Fitting an antibody Fv to a Rap1a immunity protein domain

The antibody covered a largely helical surface of its target, a Rap1a immunity protein domain-containing protein, where charged side chains lay among nonpolar ones. Every structure and binding outcome described here came from computation, and nothing was tested experimentally.

Target sequence: MRLLPLVIMLSACAVCQAQGTRTWHFTGAELVAALEGRMPSELRDASRSRQFSSSYAQAYVVGIADQTQGTVWCTPTGVLPHELKDRVYSYLSKLPTSRLAENAGPLVSEALHQAFACR

Starting Fv: VH: QVQLVQSGAEVKKPGASVKVSCKASGYTFASLTFNWMRQAPGQGLEWMGWINRVDGKTKYADKFQGRVTFTLDTSISTAYMELSRLRSDDTAVYYCARQGGADTFQFAYWGQGTLVTVSS VL: DVVMTQSPLSLPVTLGQPASISCRSSQSLLFDDDNTLLHWYLQKPGQSPQLLIYKVSNRASGVPDRFSGSGSGTDFTLKISRVEAEDVGVYYCMQGLAEPETFGQGTKLEIK

A model of the two together, with the target as the first chain:
């Protein structure tokens, strides 16, 4: 992959991806842990640590929901963040352990599609 | 339905160890953790800690730190609690339990309990 | 640790009469604007605890509507509008705000 810049603009990313390091943030299991208030943090106060974990997980879910609204999932009415979080938690909690090792992003999309399918 | 099935009652002498199992079945992955509680005869409930079934991380209540060990056998969806250097005041019913939802932090699913009797 | 204090510890009740159990926490159990992490369990004789009420006032699945919960901050109440024979057992409040999760001492409900 030491070819000319002109041709390589698209190819160079493939070589970077071959390094074997995870390039995405959460596995499904890590997201479930965060939803359960168990995401690692430096906070010493146990209740603040749970609040941080819960808020972080909610933001992760809502970010994916906003990106995919109208394509992956739909609703004629607004859906509150805690409702999205509850549906995602319910979906992930039923998955086998092997699925929970996957990137959480697509798993959230699956959960939202199951709960709020378009059409 | 979530079901948690624990191993049978045990009688132990002081100084021994006991290992209690908790097997999850059904679509029973409602939570990533197995929590452990105990209840001495005529007493209330006491939280002992948890183990995360995916990465094996543990948290032990301070009272039990150094005497309790939680382990897993993920191939059969089973968690274990081992309590060492048993004393007569460790006589109790031991429960495993799992959380029922996000942000609720309640124990919605309980095993049937395992009586451990420590006597000379 | 968060200390949970129940009263009364013993509650004899006549069938068909109302019952009320108080739970007080040593600190506010408010988690966020919508969630207070106070839960109620019933342990019937010879059984495991079962979730009765979660987050102050939400009945768990299968729990009859004669059970209700209320309260905020540090003071909480479980009410049974008309006690039935099957309601006998020990009632526990529990906080989910902070590890270690802690339970009240229990309230033993008995039929007079």
């Amino acid at each position: 992959m030491r070819l000319l810049p002109l041709v390589i603009m698209l190819s160079a990313c493939a070589v970077c991806q071959a390094q074997g390091t995870r390039t995405w943030h959460f596995t499904g299991a890590e997201l479930v842990a965060a939803l359960e208030g168990r995401m690692p943090s430096e906070l010493r106060d146990a209740s603040r640590s749970r609040q941080f974990s819960s808020s972080y997980a909610q933001a992760y879910v809502v970010g994916i929901a906003d990106q995919t609204q109208g394509t992956v999932w739909c609703t004629p009415t607004g859906v509150l963040p805690h409702e999205l979080k509850d549906r995602v938690y319910s979906y992930l909690s039923k998955l086998p352990t092997s699925r929970l090792a996957e990137n959480a992003g697509p798993l959230v999309s699956e959960a939202l599609h199951q709960a709020f399918a378009c059409r | 339905q979530v079901q948690l099935v624990q191993s049978g009652a045990e009688v132990k002498k002081p100084g021994a160890s006991v290992k209690v199992s908790c097997k999850a079945s059904g679509y029973t992955f409602a939570s990533l953790t197995f929590n452990w509680m105990r209840q001495a005869p005529g007493q209330g409930l006491e939280w002992m800690g948890w183990i995360n079934r995916v990465d094996g991380k543990t948290k032990y209540a301070d009272k039990f730190q150094g005497r309790v060990t939680f382990t897993l056998d993920t191939s059969i969806s089973t968690a274990y609690m081992e309590l060492s250097r048993l004393r007569s005041d460790d006589t109790a019913v031991y429960y495993c339990a799992r959380q029922g939802g996000a942000d609720t932090f309640q124990f919605a699913y309980w095993g049937q309990g395992t009586l451990v009797t420590v006597s000379s | 640790d968060v200390v949970m204090t129940q009263s009364p510890l013993s509650l004899p009740v006549t069938l068909g009469q109302p019952a009320s159990i108080s739970c007080r926490s040593s600190q506010s159990l408010l988690f966020d604007d919508d969630n207070t992490l106070l839960h109620w369990y019933l342990q019937k004789p010879g059984q495991s605890p079962q979730l009765l009420i979660y987050k102050v006032s939400n009945r768990a699945s299968g729990v009859p509507d004669r059970f209700s919960g209320s309260g905020s901050g540090t003071d909480f109440t479980l009410k049974i509008s008309r006690v039935e024979a099957e309601d006998v057992g020990v009632y526990y409040c529990m906080q989910g705000l902070a590890e270690p999760e802690t339970f009240g001492q229990g309230t033993k409900l008995e039929i007079k």

Numbering is sequential along each chain. At the start, heavy-chain CDR-H1 and CDR-H2 covered the target from A29 to R38, while CDR-H3 reached target S54, K85 and Y89. The light chain gathered around target R50. Each design was compared with the reference, meaning the best design so far.

1. Light-chain F31Y with light-chain G96I was predicted to be severely damaging. In CDR-L1, F31 had rested against target R50, Q51 and S54, and in CDR-L3 the backbone of G96 had hydrogen-bonded to R50. The variant could not be placed reliably on the target. Added bulk may have crowded R50, but neither substitution could be blamed individually.

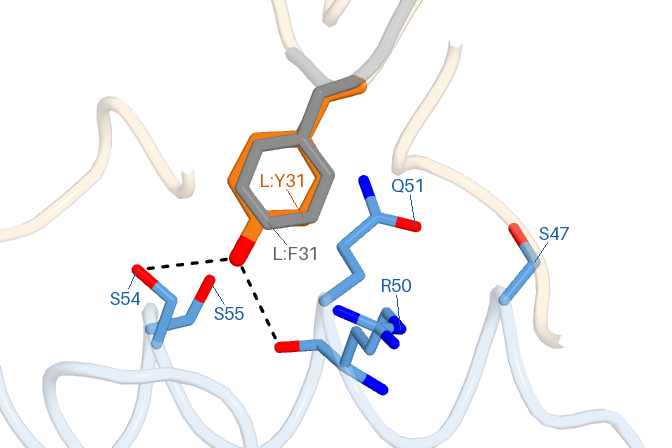
Light-chain F31Y beside target R50, Q51 and S54, with the old side chain gray, the new one orange and target residues blue. Here and below, any dashes link polar atoms that lie close in one sampled model; the text counts only contacts that most of the models share.

2. With light-chain E101W, the modelled interface deteriorated. This CDR-L3 glutamate had formed a salt bridge with target R50, which a neutral tryptophan cannot do. No dependable binding arrangement emerged, so the lost charge and the larger ring both remained possible causes.

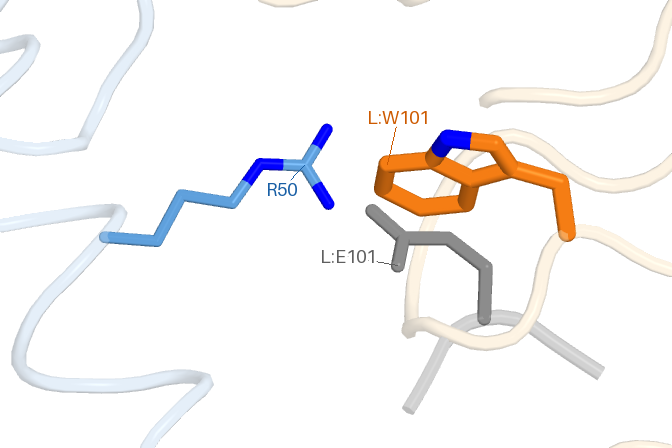
Light-chain E101W beside target R50.

3. Heavy-chain L32K was predicted to be damaging. The CDR-H1 leucine had nestled against target A29, V32 and A33, with a backbone hydrogen bond to E36. Lysine only grazed target V32, E36, S93 and L100. Although heavy-chain T33 gained a hydrogen bond to E36, a charged side chain probably suited this nonpolar patch poorly.

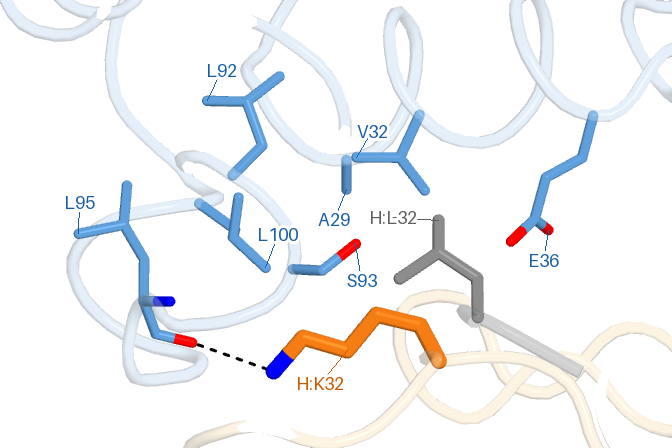
Heavy-chain L32K among target A29, V32, E36, S93 and L100.

4. When heavy-chain N35W and F105A were combined, the modelled interface deteriorated sharply. N35 in CDR-H1 had only brushed target R38, whereas F105 in CDR-H3 had lain across target E36, G37 and R50. The prediction gave no trustworthy complex. Removing one ring, forcing in another, or both could have been responsible.

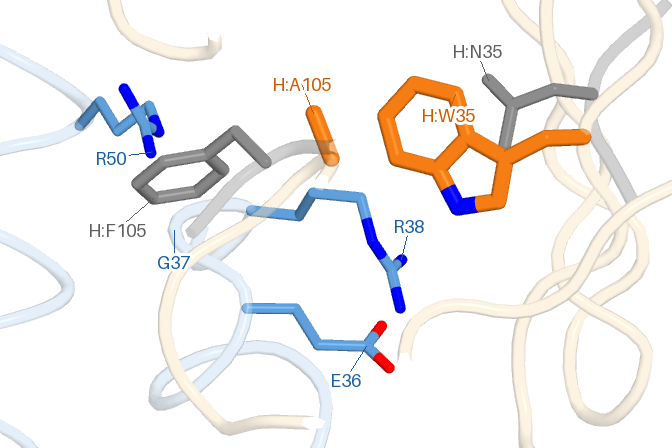
Heavy-chain N35W and F105A with target E36, G37, R38 and R50.

5. Heavy-chain A102L was predicted to be advantageous, and this design became the reference. The CDR-H3 alanine had contacted target Y89, and leucine extended to L35 and K85 as well, probably filling space that a methyl group left empty. Heavy-chain V54 also gained contact with target T97 and L100. These gains apparently outweighed the loss of the hydrogen bond from heavy-chain S31 to target E36 and of the contact between light-chain F31 and target S54.

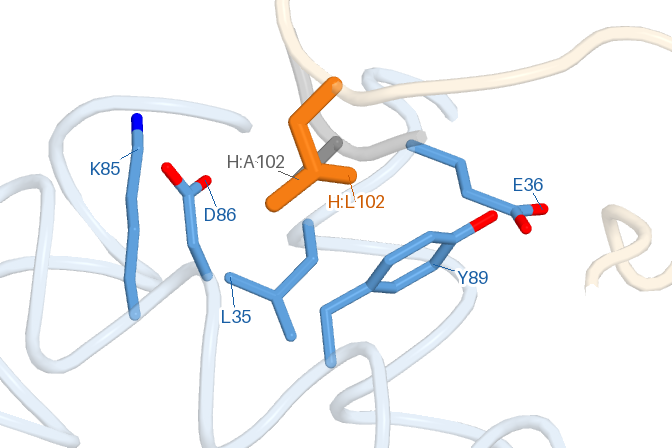
Heavy-chain A102L beside target L35, K85 and Y89.

6. Heavy-chain S31N was predicted to be tolerated, without benefit, and was not kept. In CDR-H1, serine now only skimmed target E36 and Y89, while asparagine settled against E36. Heavy-chain L102 traded target K85 for E36, and heavy-chain V54 lost target T97, suggesting that contacts had been redistributed with little net gain.

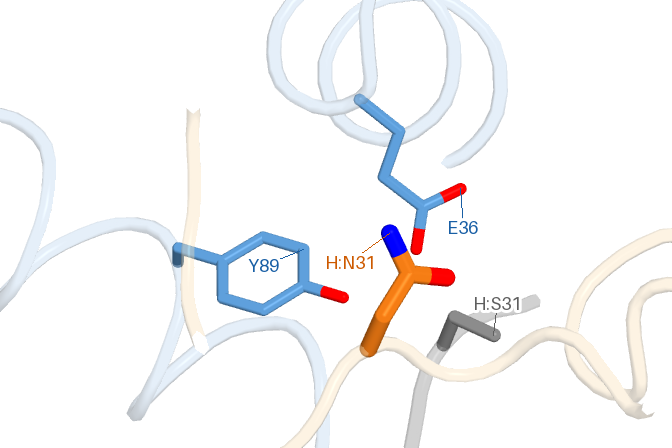
Heavy-chain S31N near target E36 and Y89.

7. Pairing heavy-chain Y27L with light-chain F31P made the modelled interface deteriorate greatly. Y27 in CDR-H1 had leaned on target K94, while F31 had covered target R50 and Q51 and made a backbone hydrogen bond to Q51. No reliable placement was found. Proline lacks both an aromatic ring and a backbone NH, so it may have disturbed CDR-L1, although its effect was not isolated.

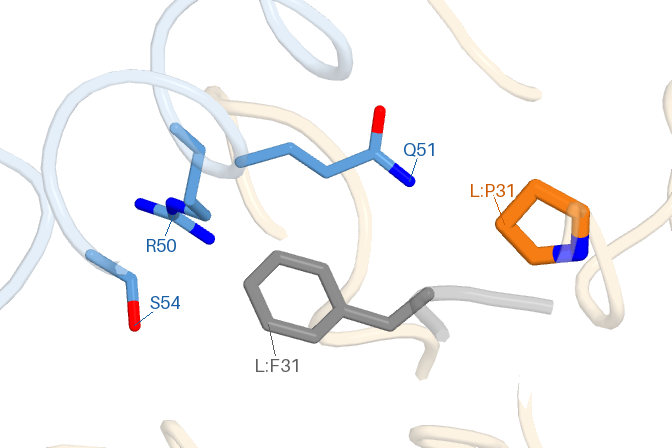
Light-chain F31P, superimposed on the reference's pose, with target R50, Q51 and S54.

8. Light-chain G96A and A98L together were predicted to be strongly damaging. In CDR-L3, A96 kept the backbone hydrogen bond to target R50, and L98 touched target S47 but no longer A46. Light-chain E99 even gained a salt bridge to target R38, and heavy-chain L32 gained contact with target A33. These modest changes did not explain so large a setback.

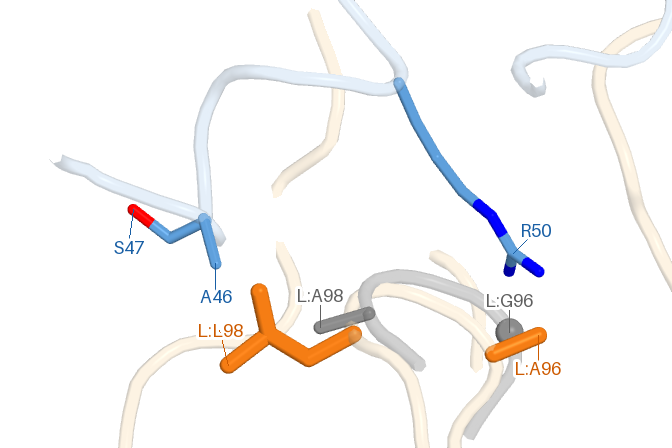
Light-chain G96A and A98L beside target A46, S47 and R50.

9. The substitution heavy-chain D103K was predicted to be damaging. This CDR-H3 aspartate had formed a hydrogen bond with target S54 and a salt bridge with target K85. Lysine lost both and brought its positive charge close to K85, probably turning attraction into repulsion.

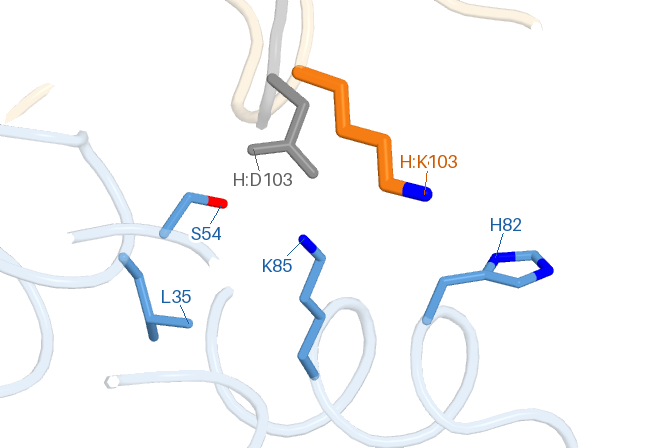
Heavy-chain D103K near target S54, H82 and K85.

10. With heavy-chain F29I and light-chain F31P, the modelled interface deteriorated severely. F29 in CDR-H1 had lain against target Y89, and F31 against target R50 and Q51. As in design 7, the complex could not be modelled with confidence. The shared proline was a reasonable suspect, but both designs also removed a heavy-chain aromatic contact.

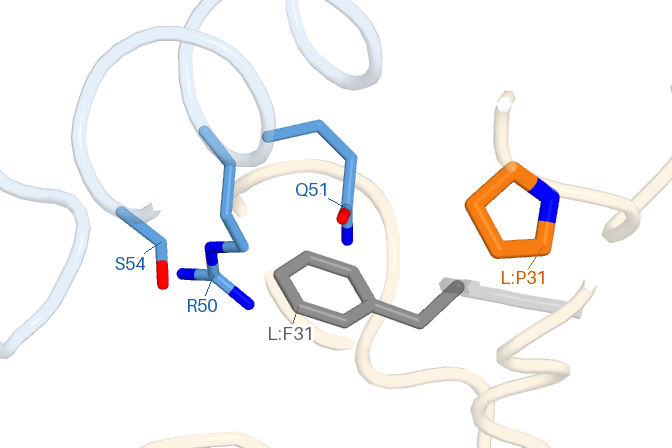
Light-chain F31P beside target R50, Q51 and S54.

11. Heavy-chain R53L left the modelled interface about as good as before and was not adopted. The CDR-H2 arginine had hydrogen-bonded to the backbone of target S93, whereas leucine found no lasting partner. Shifts elsewhere may have compensated: heavy-chain L32 exchanged target V32 for S93 and a backbone hydrogen bond to Y89, and heavy-chain L102 reached target E36, though heavy-chain V54 lost target T97.

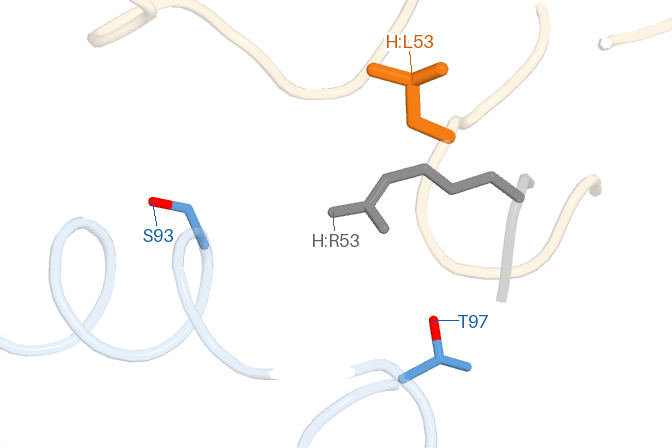
Heavy-chain R53L near target S93 and T97.

12. With heavy-chain Y27R and light-chain A98G, the modelled interface improved, and both joined heavy-chain A102L in the reference. Tyrosine had rested on target K94, and arginine instead placed a like charge near it. Alanine had sat against target A46 and S47, while glycine only grazed these and R50. The contacts offered no clear reason for the gain, and neither substitution could be credited alone.

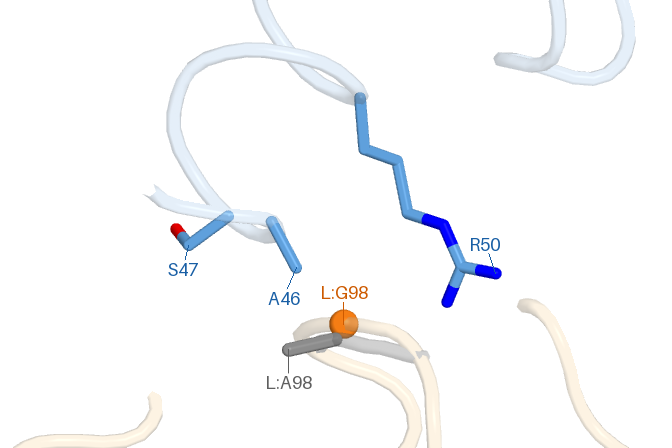
Light-chain A98G beside target A46, S47 and R50.

13. Heavy-chain D103K, made in the updated reference, was again predicted to be damaging. The aspartate's bonds to target S54 and K85 disappeared. This time lysine found a salt bridge with target D86, but it still lay near K85, and the new pairing apparently could not repay the losses.

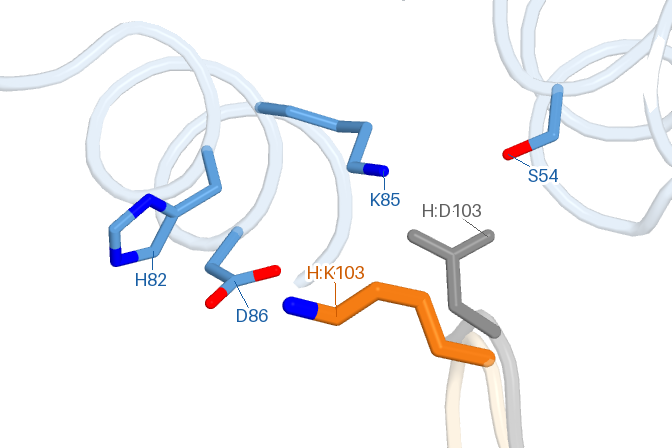
Heavy-chain D103K with target S54, K85 and D86.

14. Heavy-chain D103Q plus F105Q was predicted to be highly damaging. D103 had bonded to target S54 and K85, and F105 had covered target G37 and R50. The glutamines removed a charge and an aromatic face from CDR-H3 at once, and no credible complex was obtained. Either loss could have contributed.

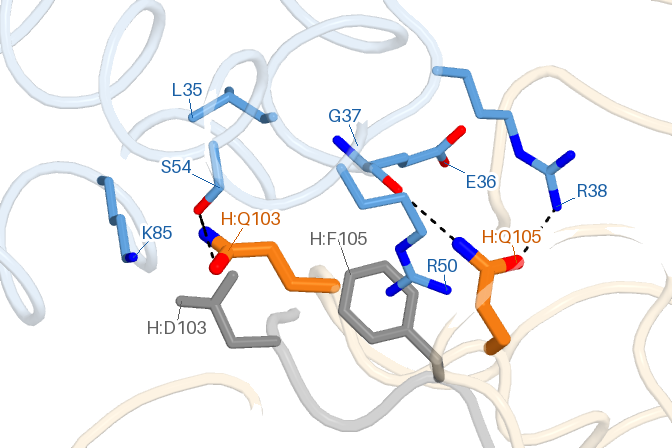
Heavy-chain D103Q and F105Q with target G37, R50, S54 and K85.

15. After heavy-chain W50L and L102A, the modelled interface deteriorated steeply. Leucine at CDR-H2 position 50 still touched target R38, though without the broad ring that can stack against arginine. Alanine at 102 kept target L35 and Y89 but lost E36 and K85. Renewed contacts from heavy-chain S31 and Q99 to target E36, and from light-chain F31 to target S54, did not make up the difference. Design 5 suggested that shortening residue 102 cost something, but the share due to W50L remained unknown.

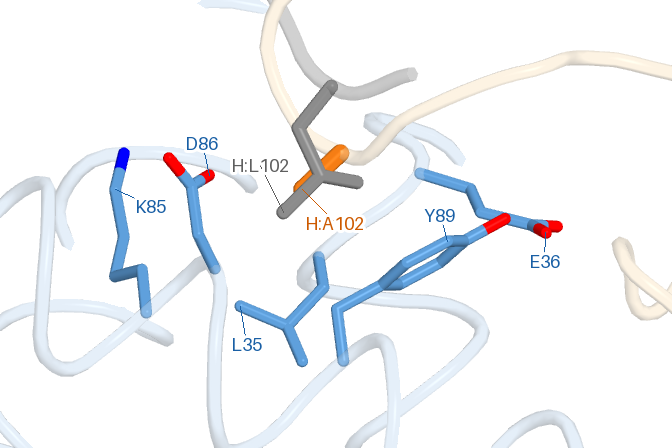
Heavy-chain L102A beside target L35, E36, K85 and Y89.

16. Heavy-chain L102K was predicted to be tolerated but no better, so leucine stayed. Lysine preserved the contacts with target L35, E36, K85 and Y89 and added a salt bridge to D86. Its long hydrocarbon stem probably stood in for leucine. Meanwhile heavy-chain D103 came close to the similarly charged target D86, which may have offset the new attraction.

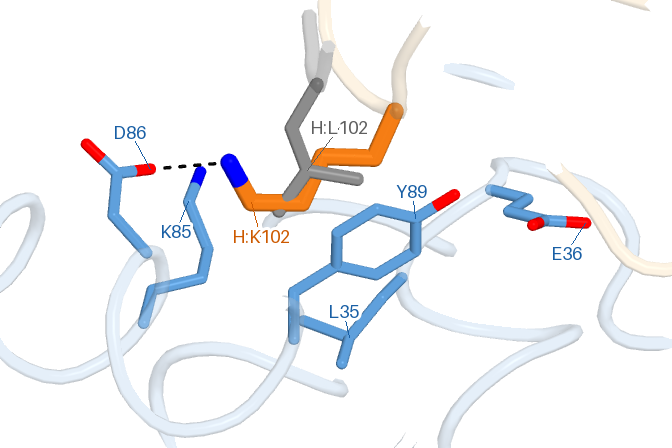
Heavy-chain L102K among target L35, K85, D86 and Y89.

17. Heavy-chain N52F improved the modelled interface and was kept. The CDR-H2 asparagine had made only glancing contact with target R38. Phenylalanine spread over target A29, V32 and A33, and heavy-chain T33 gained a hydrogen bond to target E36. The ring probably helped by covering the small nonpolar side chains on this helix face.

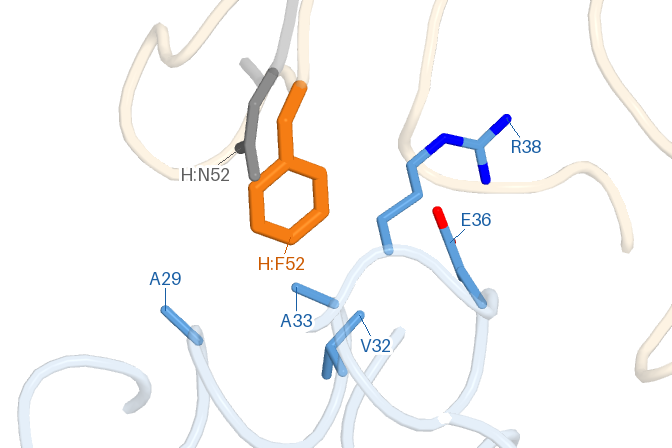
Heavy-chain N52F with target A29, V32, A33, E36 and R38.

Design 17 was the best overall, carrying heavy-chain Y27R, N52F and A102L with light-chain A98G. Its interface was modelled with confidence and was predicted to be far better than that of the starting Fv.

Final Fv: VH: QVQLVQSGAEVKKPGASVKVSCKASGRTFASLTFNWMRQAPGQGLEWMGWIFRVDGKTKYADKFQGRVTFTLDTSISTAYMELSRLRSDDTAVYYCARQGGLDTFQFAYWGQGTLVTVSS VL: DVVMTQSPLSLPVTLGQPASISCRSSQSLLFDDDNTLLHWYLQKPGQSPQLLIYKVSNRASGVPDRFSGSGSGTDFTLKISRVEAEDVGVYYCMQGLGEPETFGQGTKLEIK

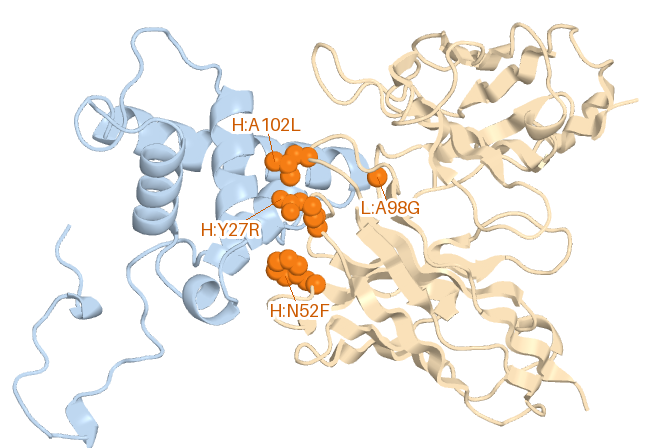
The final complex, with the target pale blue, the binder pale orange and the side chains changed from the start as orange spheres.

For this target, the predictions favored fuller coverage of nonpolar surface. That meant phenylalanine at heavy-chain 52 over target A29, V32 and A33, with leucine in preference to lysine at heavy-chain 32. It also meant a long side chain at heavy-chain 102 against target L35, K85 and Y89, where leucine and lysine served about equally. Heavy-chain 31 and 53 each accepted a substitution with little effect.

The predictions also favored acidic partners for the target's positive charges: heavy-chain D103 for K85, and light-chain E101, alongside E99, for R50. Aromatic residues at heavy-chain 50 and 105 and light-chain 31 lay against target R38 or R50, and glycines occupied light-chain 96 and 98. These seemed worth preserving, although the evidence came only from paired substitutions. The changes to avoid, by these models, were reversing the charge facing target K85, replacing the acid at light-chain 101 with a bulky neutral residue and, more tentatively, stripping those aromatic rings or crowding CDR-L3 near target R50.